Designing a nanobody against an ArsR-type helix-turn-helix protein

The target was an HTH ArsR-type domain-containing protein from unclassified Bacteroidota, possibly just one domain of it: MKIVFELTGVNKFQNGGLNGELNGELNKGQQKVFKEIILKPGINASLISKKLNIPFSTVDKHIRVLLKLSIIERRGSKKTGGYYAI

The starting binder was a nanobody of 117 residues: QVQLQESGGGLVQPGGSLRLSCAASGSIKSSNPVGWYRQAPGKQREPVAISGEETPPVYAEPVKGRFTISRDNAQNKVYLQMNSLKPEDTAVYYCWLLDVRIRQDSWGQGTQVTVSS

Modelled complex:
């Protein structure tokens, strides 16, 4: 199945405000967060923040982008859940 | 869809080294993750090393300091240098690429690595 992100993803990235912009591609911060999720399925944002030495709020912003692009998903409970690459 | 072909597997003694190669049929975009997974008999396929051009590679904890991923974009190749090999590294190793834009991954057919006396 081919997913067309062009209309939705480009608009969101172009309208990201003070965050970095990607023309349909992930910025460096988003790439770092995504690779941690690929590497350790089920990882939570707190552990990503510690491993990358990046503020939790920044990690959370990157995760929201990755979720909207539908390349990761959250599984499990609010307290014990984590993120998976799909 | 990009096609991937691994090579370089084989039998090696504990403490030995191997270098795996992965040939891609097309260019690998810098923002797309590319890397290596492995699957031991009776176990789930697991990530080993994930590379990128714009960000440093990441490694699974059991292989940190022993394995190194690298890329040759001019030749569309990805490599995994495996040093200080242990019996628990025995697995089929798969090259993997994700095209983020279209959410489509590609897998090689795998190359066997066996670490045994």
């Amino acid at each position: 199945m081919k997913i067309v992100f062009e209309l939705t993803g480009v608009n969101k990235f172009q309208n990201g405000g003070l965050n970095g912009e990607l023309n349909g591609e992930l910025n460096k911060g988003q790439q770092k967060v995504f690779k941690e999720i690929i590497l350790k399925p089920g990882i939570n944002a707190s552990l990503i923040s510690k491993k990358l030495n990046i503020p939790f709020s920044t990690v959370d912003k990157h995760i929201r982008v990755l979720l909207k692009l539908s390349i990761i998903e959250r599984r499990g409970s609010k307290k014990t859940g984590g993120y998976y690459a799909i | 869809q990009v096609q991937l072909q691994e090579s370089g597997g084989g039998l090696v003694q504990p403490g030995g080294s191997l270098r795996l190669s992965c040939a891609a049929s097309g260019s690998i975009k810098s923002s797309n993750p590319v890397g290596w997974y492995r699957q031991a008999p009776g176990k789930q396929r697991e990530p080993v090393a994930i590379s990128g051009e714009e960000t440093p590679p990441v490694y699974a904890e059991p292989v940190k300091g022993r394995f190194t991923i690298s890329r040759d974009n001019a030749q569309n190749k990805v490599y995994l240098q495996m040093n200080s090999l242990k019996p628990e590294d025995t697995a089929v190793y798969y090259c993997w690429l994700l095209d983020v834009r279209i959410r489509q991954d590609s897998w090689g057919q795998g190359t066997q690595v066996t670490v045994s006396s």

Residues are numbered sequentially along each chain, not by an antibody scheme. The site centered on a target helix carrying polar Lys28, Gln31, Lys32 and Lys35 beside hydrophobic Phe34, Ile38 and Leu39. Binder residues 54 to 56, in CDR2, met the polar group, while Pro33, Pro47, Ile50, Val58, Trp96 and Leu98 covered the hydrophobic one. In CDR3, Val100 reached target Leu26, and Arg103 reached target Ser70 and Ile71. All structures and binding outcomes here came from computational prediction, not experiment.

Each mutant was built on and compared with the baseline, the best design up to that point. Mutations always refer to the binder.

The first mutant had phenylalanine in place of Pro33, in CDR1, and serine in place of Pro56, in CDR2. Predicted affinity was essentially unchanged, so neither was kept. Proline 33 had touched target Phe34 and Ile38, whereas the ring met Leu26, Gln31, Phe34 and Lys35. Serine preserved the backbone hydrogen bond to target Lys35. However, the pose shifted and binder Glu54 and Val100 lost their contacts, perhaps offsetting any gain.

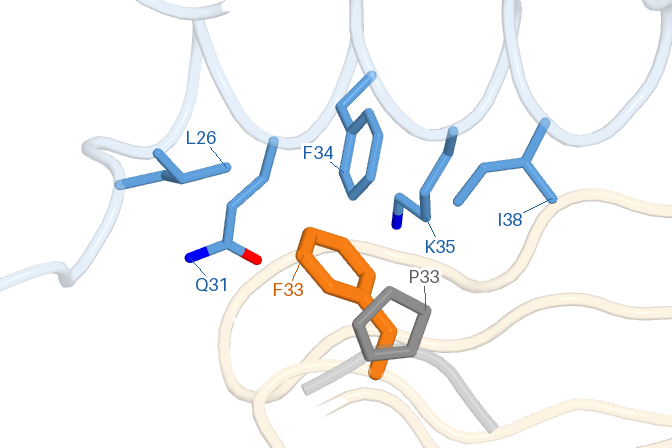
Phenylalanine in place of Pro33, with the old side chain gray, the new one orange, and target Leu26, Gln31, Phe34, Lys35 and Ile38 blue. Dashes in these pictures mark polar contacts in a single prediction; the text follows the consensus of the predictions, so the two can differ.

Phenylalanine in place of Pro33 was then paired with asparagine in place of Ser31, also in CDR1. Predicted affinity increased, and this became the baseline. The ring again spread over target Leu26, Gln31, Phe34 and Lys35, while position 31 gave up its contact with target Glu25. Broader burial by the ring is a plausible cause, although the pairing leaves the credit uncertain.

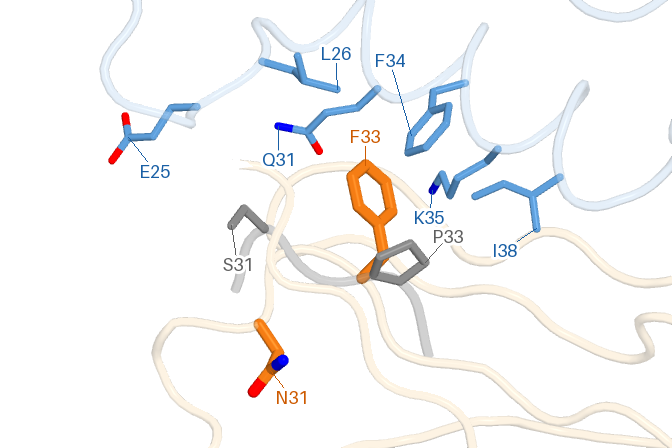
Phenylalanine in place of Pro33 and asparagine in place of Ser31, with target Glu25, Leu26, Gln31, Phe34, Lys35 and Ile38.

Isoleucine in place of Thr55 in CDR2, with threonine in place of Gln104 in CDR3, was predicted to weaken binding greatly and was discarded. Isoleucine still lay against target Lys28, Gln31, Lys32 and Lys35, but threonine's side-chain and backbone hydrogen bonds to Lys35 were gone. Position 104 had no lasting contact either way, so the missing bonds are the likelier cause.

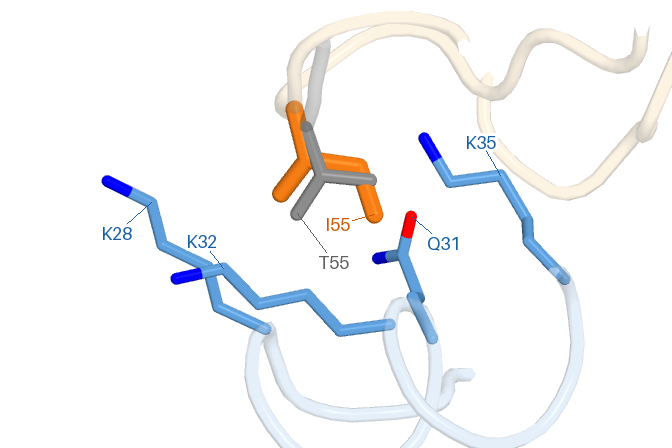
Isoleucine in place of Thr55, with target Lys28, Gln31, Lys32 and Lys35.

With phenylalanine in place of Leu98 and asparagine in place of Asp99, both in CDR3, predicted affinity increased, and both entered the baseline. Leucine had reached only target Phe34, while phenylalanine also reached Ile71, plausibly covering more of this hydrophobic patch. Position 99 stayed off the target, though removing its charge may have mattered. In this baseline, binder Thr55 also hydrogen-bonded to target Gln31, and binder Arg101 touched target Asn23.

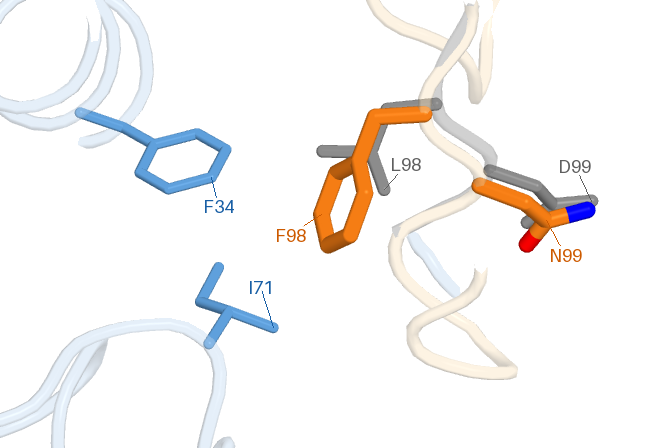
Phenylalanine in place of Leu98 and asparagine in place of Asp99, with target Phe34 and Ile71.

Arginine in place of Pro57, in CDR2, sharply decreased predicted affinity and was dropped. Both residues only grazed target Lys35. Elsewhere, binder Glu54 gained a salt bridge to target Lys28 but lost its backbone hydrogen bond to Gln31, and binder Arg101 left target Asn23. Proline restricts the backbone, so it may have been holding CDR2 in shape.

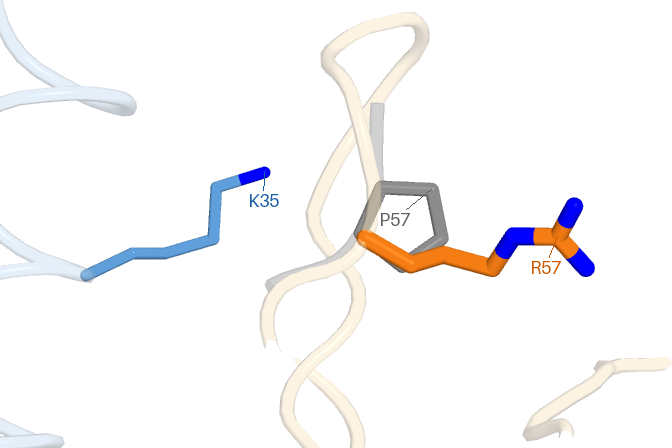
Arginine in place of Pro57, with target Lys35.

Glutamate in place of Pro57 came together with phenylalanine in place of Arg103, in CDR3. Predicted affinity fell steeply, and the baseline stood. Arginine had hydrogen-bonded to the backbone of target Leu69 and rested on Ser70 and Ile71. A phenyl ring cannot donate that bond, but the mutant could not be placed reliably on the target, so its contacts offer no explanation.

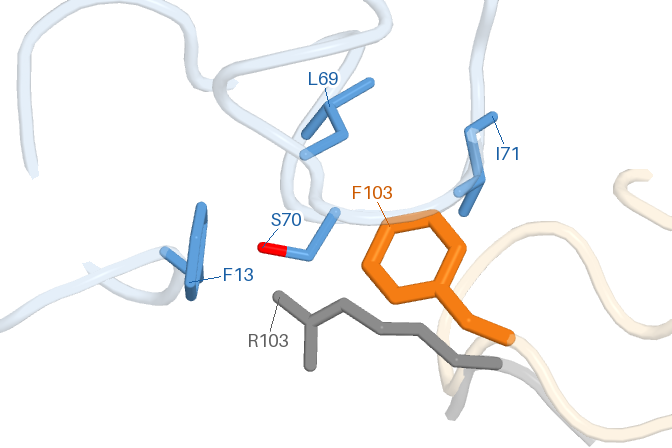
Phenylalanine in place of Arg103, overlaid on the earlier design's pose, with target Phe13, Leu69, Ser70 and Ile71.

Threonine in place of Gly52 and leucine in place of Pro57, both in CDR2, were predicted to weaken binding markedly and were not retained. Glycine had only skimmed target Gln31 and Lys35, whereas threonine touched and hydrogen-bonded to Lys35. Leucine remained peripheral, and binder Glu54 and Thr55 lost their bonds to target Gln31. Removing the proline could have masked any benefit at position 52.

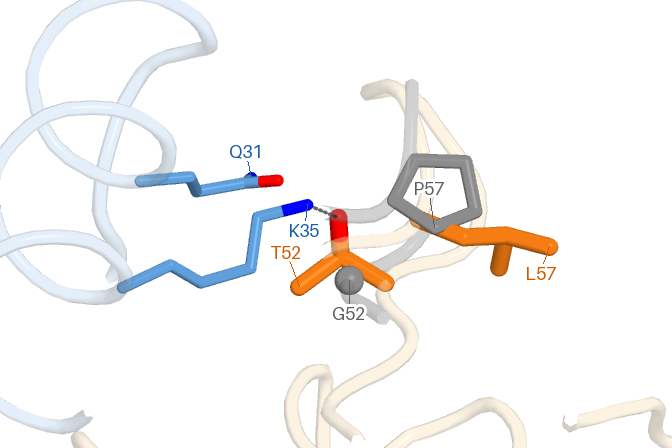
Threonine in place of Gly52 and leucine in place of Pro57, with target Gln31 and Lys35.

Tryptophan in place of Phe98 caused a large decrease in predicted affinity, so phenylalanine stayed. The indole met the same target residues, Phe34 and Ile71, but binder Arg103 left target Ser70, and binder Glu54 and Thr55 lost their bonds to target Gln31. The larger ring probably could not fit without displacing other parts of the interface.

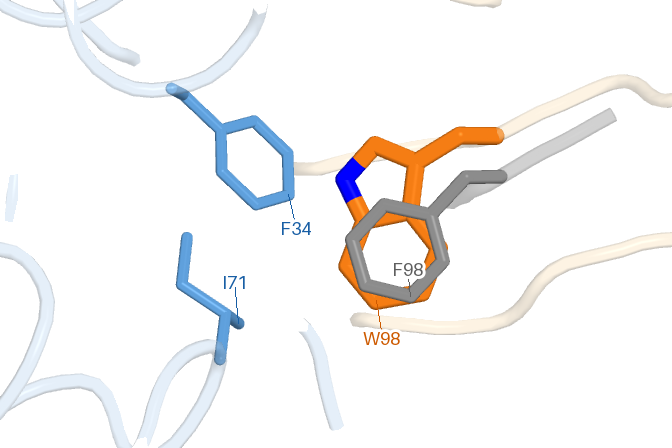
Tryptophan in place of Phe98, with target Phe34 and Ile71.

The next mutant combined tryptophan in place of Thr55 with tyrosine in place of Phe98. Its predicted affinity was far lower, and it was set aside. Tryptophan held none of threonine's contacts along the target helix, and tyrosine kept target Phe34 but lost Ile71. Binder Glu53 and Glu54 formed new hydrogen bonds, evidently without compensating. Either mutation could have done the damage.

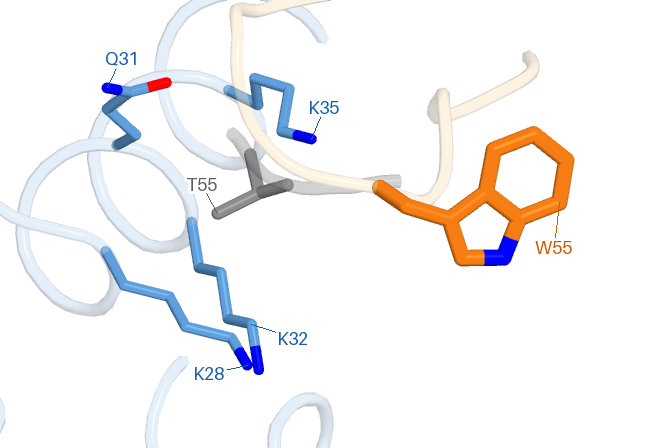
Tryptophan in place of Thr55, with target Lys28, Gln31, Lys32 and Lys35.

Serine in place of Glu54, in CDR2, left predicted affinity about level and was not adopted. Serine gave up the contact with target Lys28, kept the backbone hydrogen bond to Gln31, and added a side-chain bond to it. The negative charge thus appeared dispensable, despite the lysines nearby.

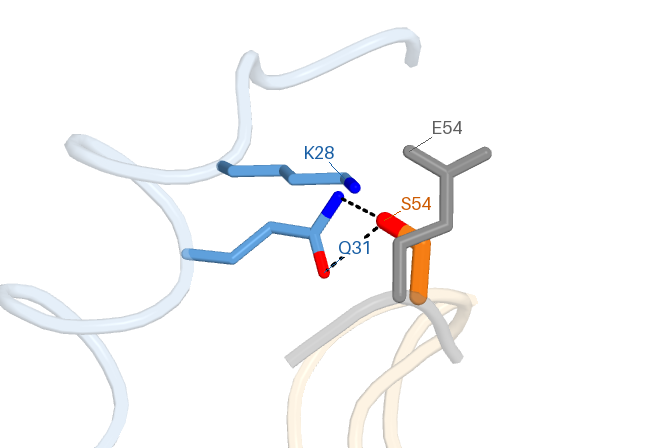
Serine in place of Glu54, with target Lys28 and Gln31.

Leucine in place of Phe33, with serine in place of Arg103, was predicted to weaken binding substantially, and both were rejected. Leucine no longer reached target Leu26. Serine lost the bond to target Leu69 and only brushed Ser70 and Ile71, while binder Glu54 and Thr55 lost backbone hydrogen bonds. Both side chains had shortened, and their effects could not be separated.

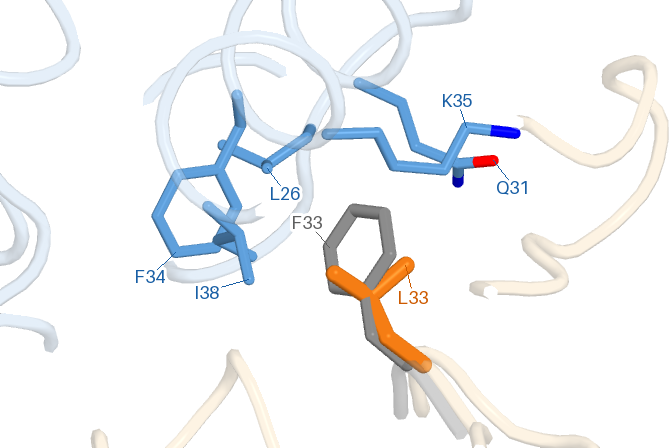
Leucine in place of Phe33, with target Leu26, Gln31, Phe34, Lys35 and Ile38.

Serine in place of Asn31 and leucine in place of Phe98 restored the starting residues at those positions. Predicted affinity decreased, so the baseline held. Neither residue at position 31 engaged the target steadily, while leucine lost target Ile71 and binder Thr55 lost its bond to target Gln31. This supported, without proving, the value of phenylalanine at 98.

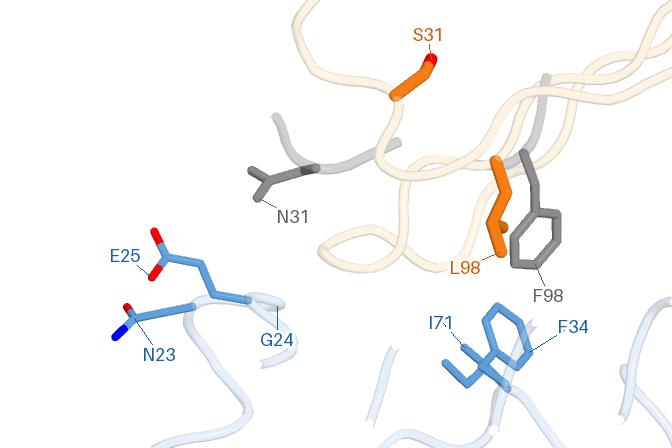
Leucine in place of Phe98 and serine in place of Asn31, with target Asn23, Gly24, Glu25, Phe34 and Ile71.

Threonine in place of Ser51 in CDR2, plus glutamate in place of Arg103, greatly decreased predicted affinity and was abandoned. Serine had only marginally touched target Lys35. Glutamate cannot donate a hydrogen bond to a backbone carbonyl as arginine can, which may have mattered at target Leu69. No dependable binding arrangement emerged, however, so this remains conjecture.

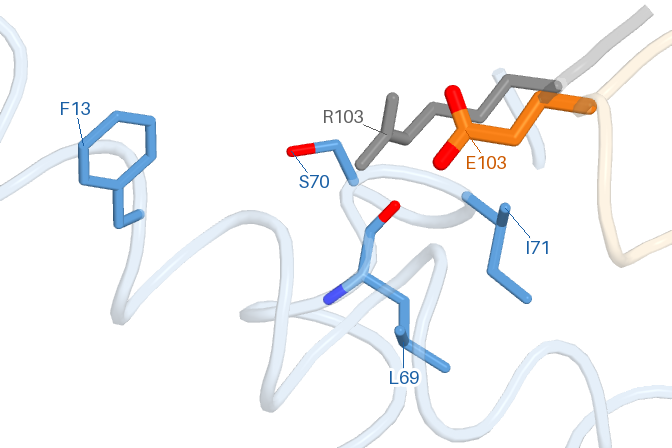
Glutamate in place of Arg103, with target Phe13, Leu69, Ser70 and Ile71.

With isoleucine in place of Phe33 and threonine in place of Ile102, in CDR3, predicted affinity hardly moved, and the baseline was retained. Isoleucine kept target Gln31 and Phe34 but lost Leu26 and Lys35, and position 102 stayed clear of the target. The contacts do not explain this tolerance, which suggests that an aromatic ring at 33 was not essential.

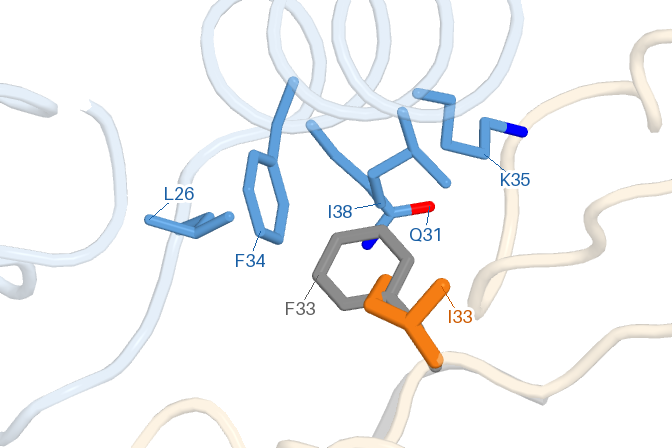
Isoleucine in place of Phe33, with target Leu26, Gln31, Phe34, Lys35 and Ile38.

Tyrosine in place of Phe33 and proline in place of Ser51 were predicted to weaken binding severely and went no further. Tyrosine lost target Gln31, as did the hydrogen bonds from binder Glu54 and Thr55. Position 51 gained a backbone bond to target Lys35, but binder Lys64 came close to the like charge of target Lys51. The added hydroxyl or the stiffened backbone may have disturbed the fit.

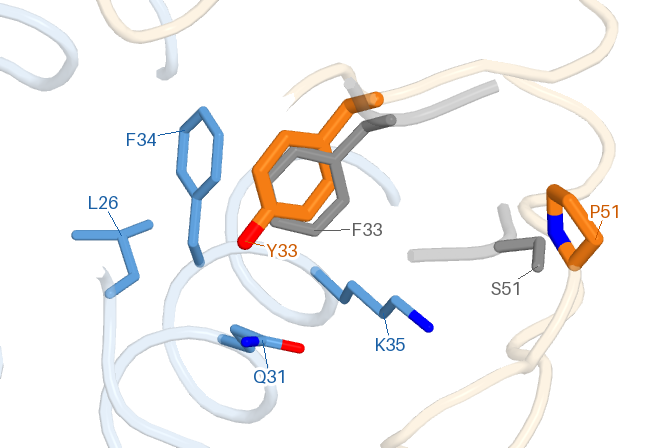
Tyrosine in place of Phe33 and proline in place of Ser51, with target Leu26, Gln31, Phe34 and Lys35.

Tyrosine in place of Pro57 lowered predicted affinity by a wide margin, so proline remained. Tyrosine lost even the faint touch on target Lys35, and binder Glu54 lost its backbone bond to target Gln31. With so little direct contact at stake, loop shape again seemed the likelier explanation.

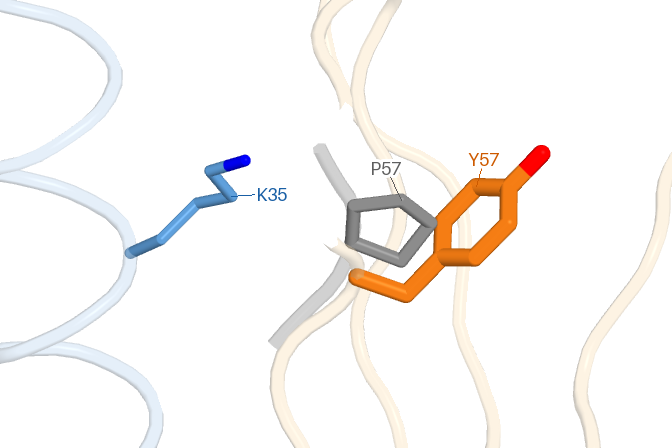
Tyrosine in place of Pro57, with target Lys35.

Glutamine in place of Pro57 was predicted to weaken binding, though less than arginine or tyrosine had, and was also dropped. It grazed target Lys35 just as proline did, while binder Arg101 left target Asn23. Charged, aromatic and neutral polar replacements had each fared worse alone, consistent with a need for proline's rigidity.

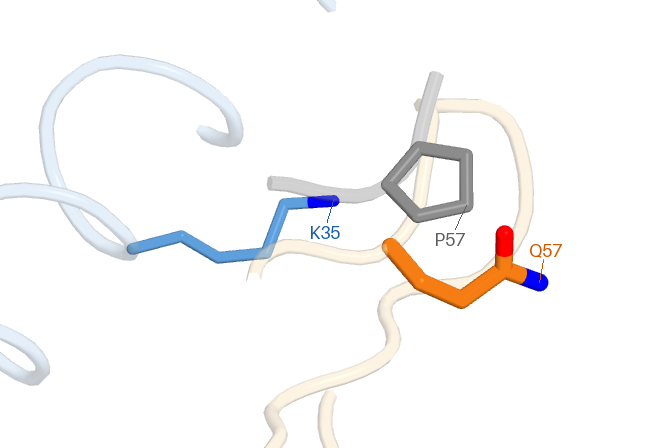
Glutamine in place of Pro57, with target Lys35.

Proline in place of Val58, in CDR2, decreased predicted affinity and was not kept. It touched target Lys35 and Leu39 as valine had, but binder Glu54 and Thr55 lost their hold on target Gln31. Another constraint on the backbone here may have pulled the loop out of position.

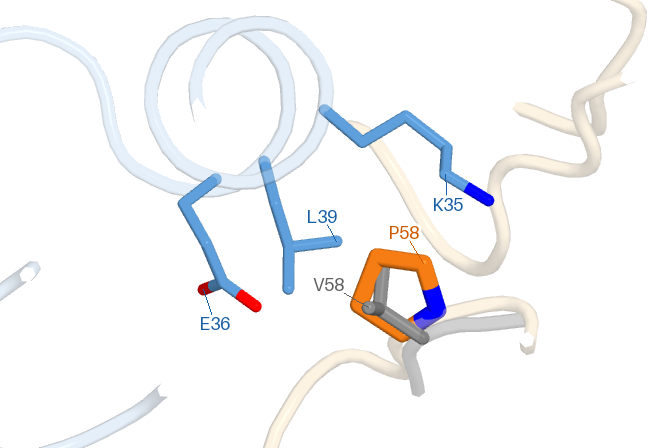
Proline in place of Val58, with target Lys35, Glu36 and Leu39.

Asparagine in place of Gly52 was predicted to strengthen binding, and it joined the baseline. Where glycine had scarcely met the target, asparagine lay against Lys35 and hydrogen-bonded to both Gln31 and Lys35. An amide can donate and accept hydrogen bonds, which likely suited this pair. Binder Glu54 now bonded to target Gln31 through its side chain instead of its backbone, and Thr55 lost its bond to that residue, so those particular bonds were apparently replaceable.

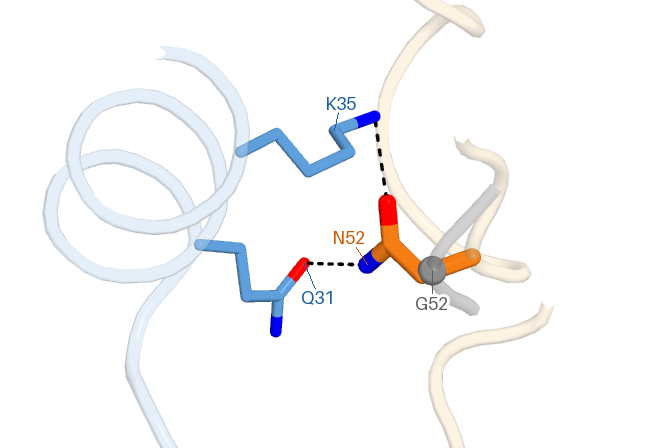
Asparagine in place of Gly52, with target Gln31 and Lys35.

This mutant was the best overall, carrying Asn31, Phe33, Asn52, Phe98 and Asn99. Its interface was modelled with confidence, and its predicted affinity was far above that of the start.

Its sequence was: QVQLQESGGGLVQPGGSLRLSCAASGSIKSNNFVGWYRQAPGKQREPVAISNEETPPVYAEPVKGRFTISRDNAQNKVYLQMNSLKPEDTAVYYCWLFNVRIRQDSWGQGTQVTVSS

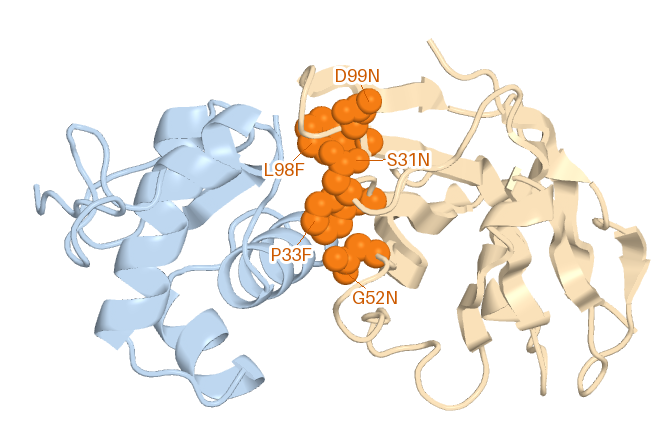
The final complex, with the target pale blue, the binder pale orange, and side chains that differ from the start as orange spheres.

For this target, the predictions favored hydrophobic cover beside a precise polar fit. Phenylalanine at binder position 98 spanned target Phe34 and Ile71, while leucine appeared too short and tryptophan too bulky. Position 33 suited phenylalanine, though isoleucine was tolerated in one pairing. Binder Pro47, Ile50, Val58 and Trp96 covered target Ile38 and Leu39, and Val100 met Leu26, but of these only Val58 was varied.

At target Gln31 and Lys35, the predictions favored compact hydrogen-bonding side chains, namely asparagine at 52 and threonine at 55, with either glutamate or serine at 54. They also favored keeping Pro57, despite its minimal contact, and Arg103 beside target Ser70 and Ile71, although that arginine was only replaced alongside other mutations. They argued against tryptophan at 98, proline at 58 and, on evidence from paired mutations, large hydrophobic residues at 55.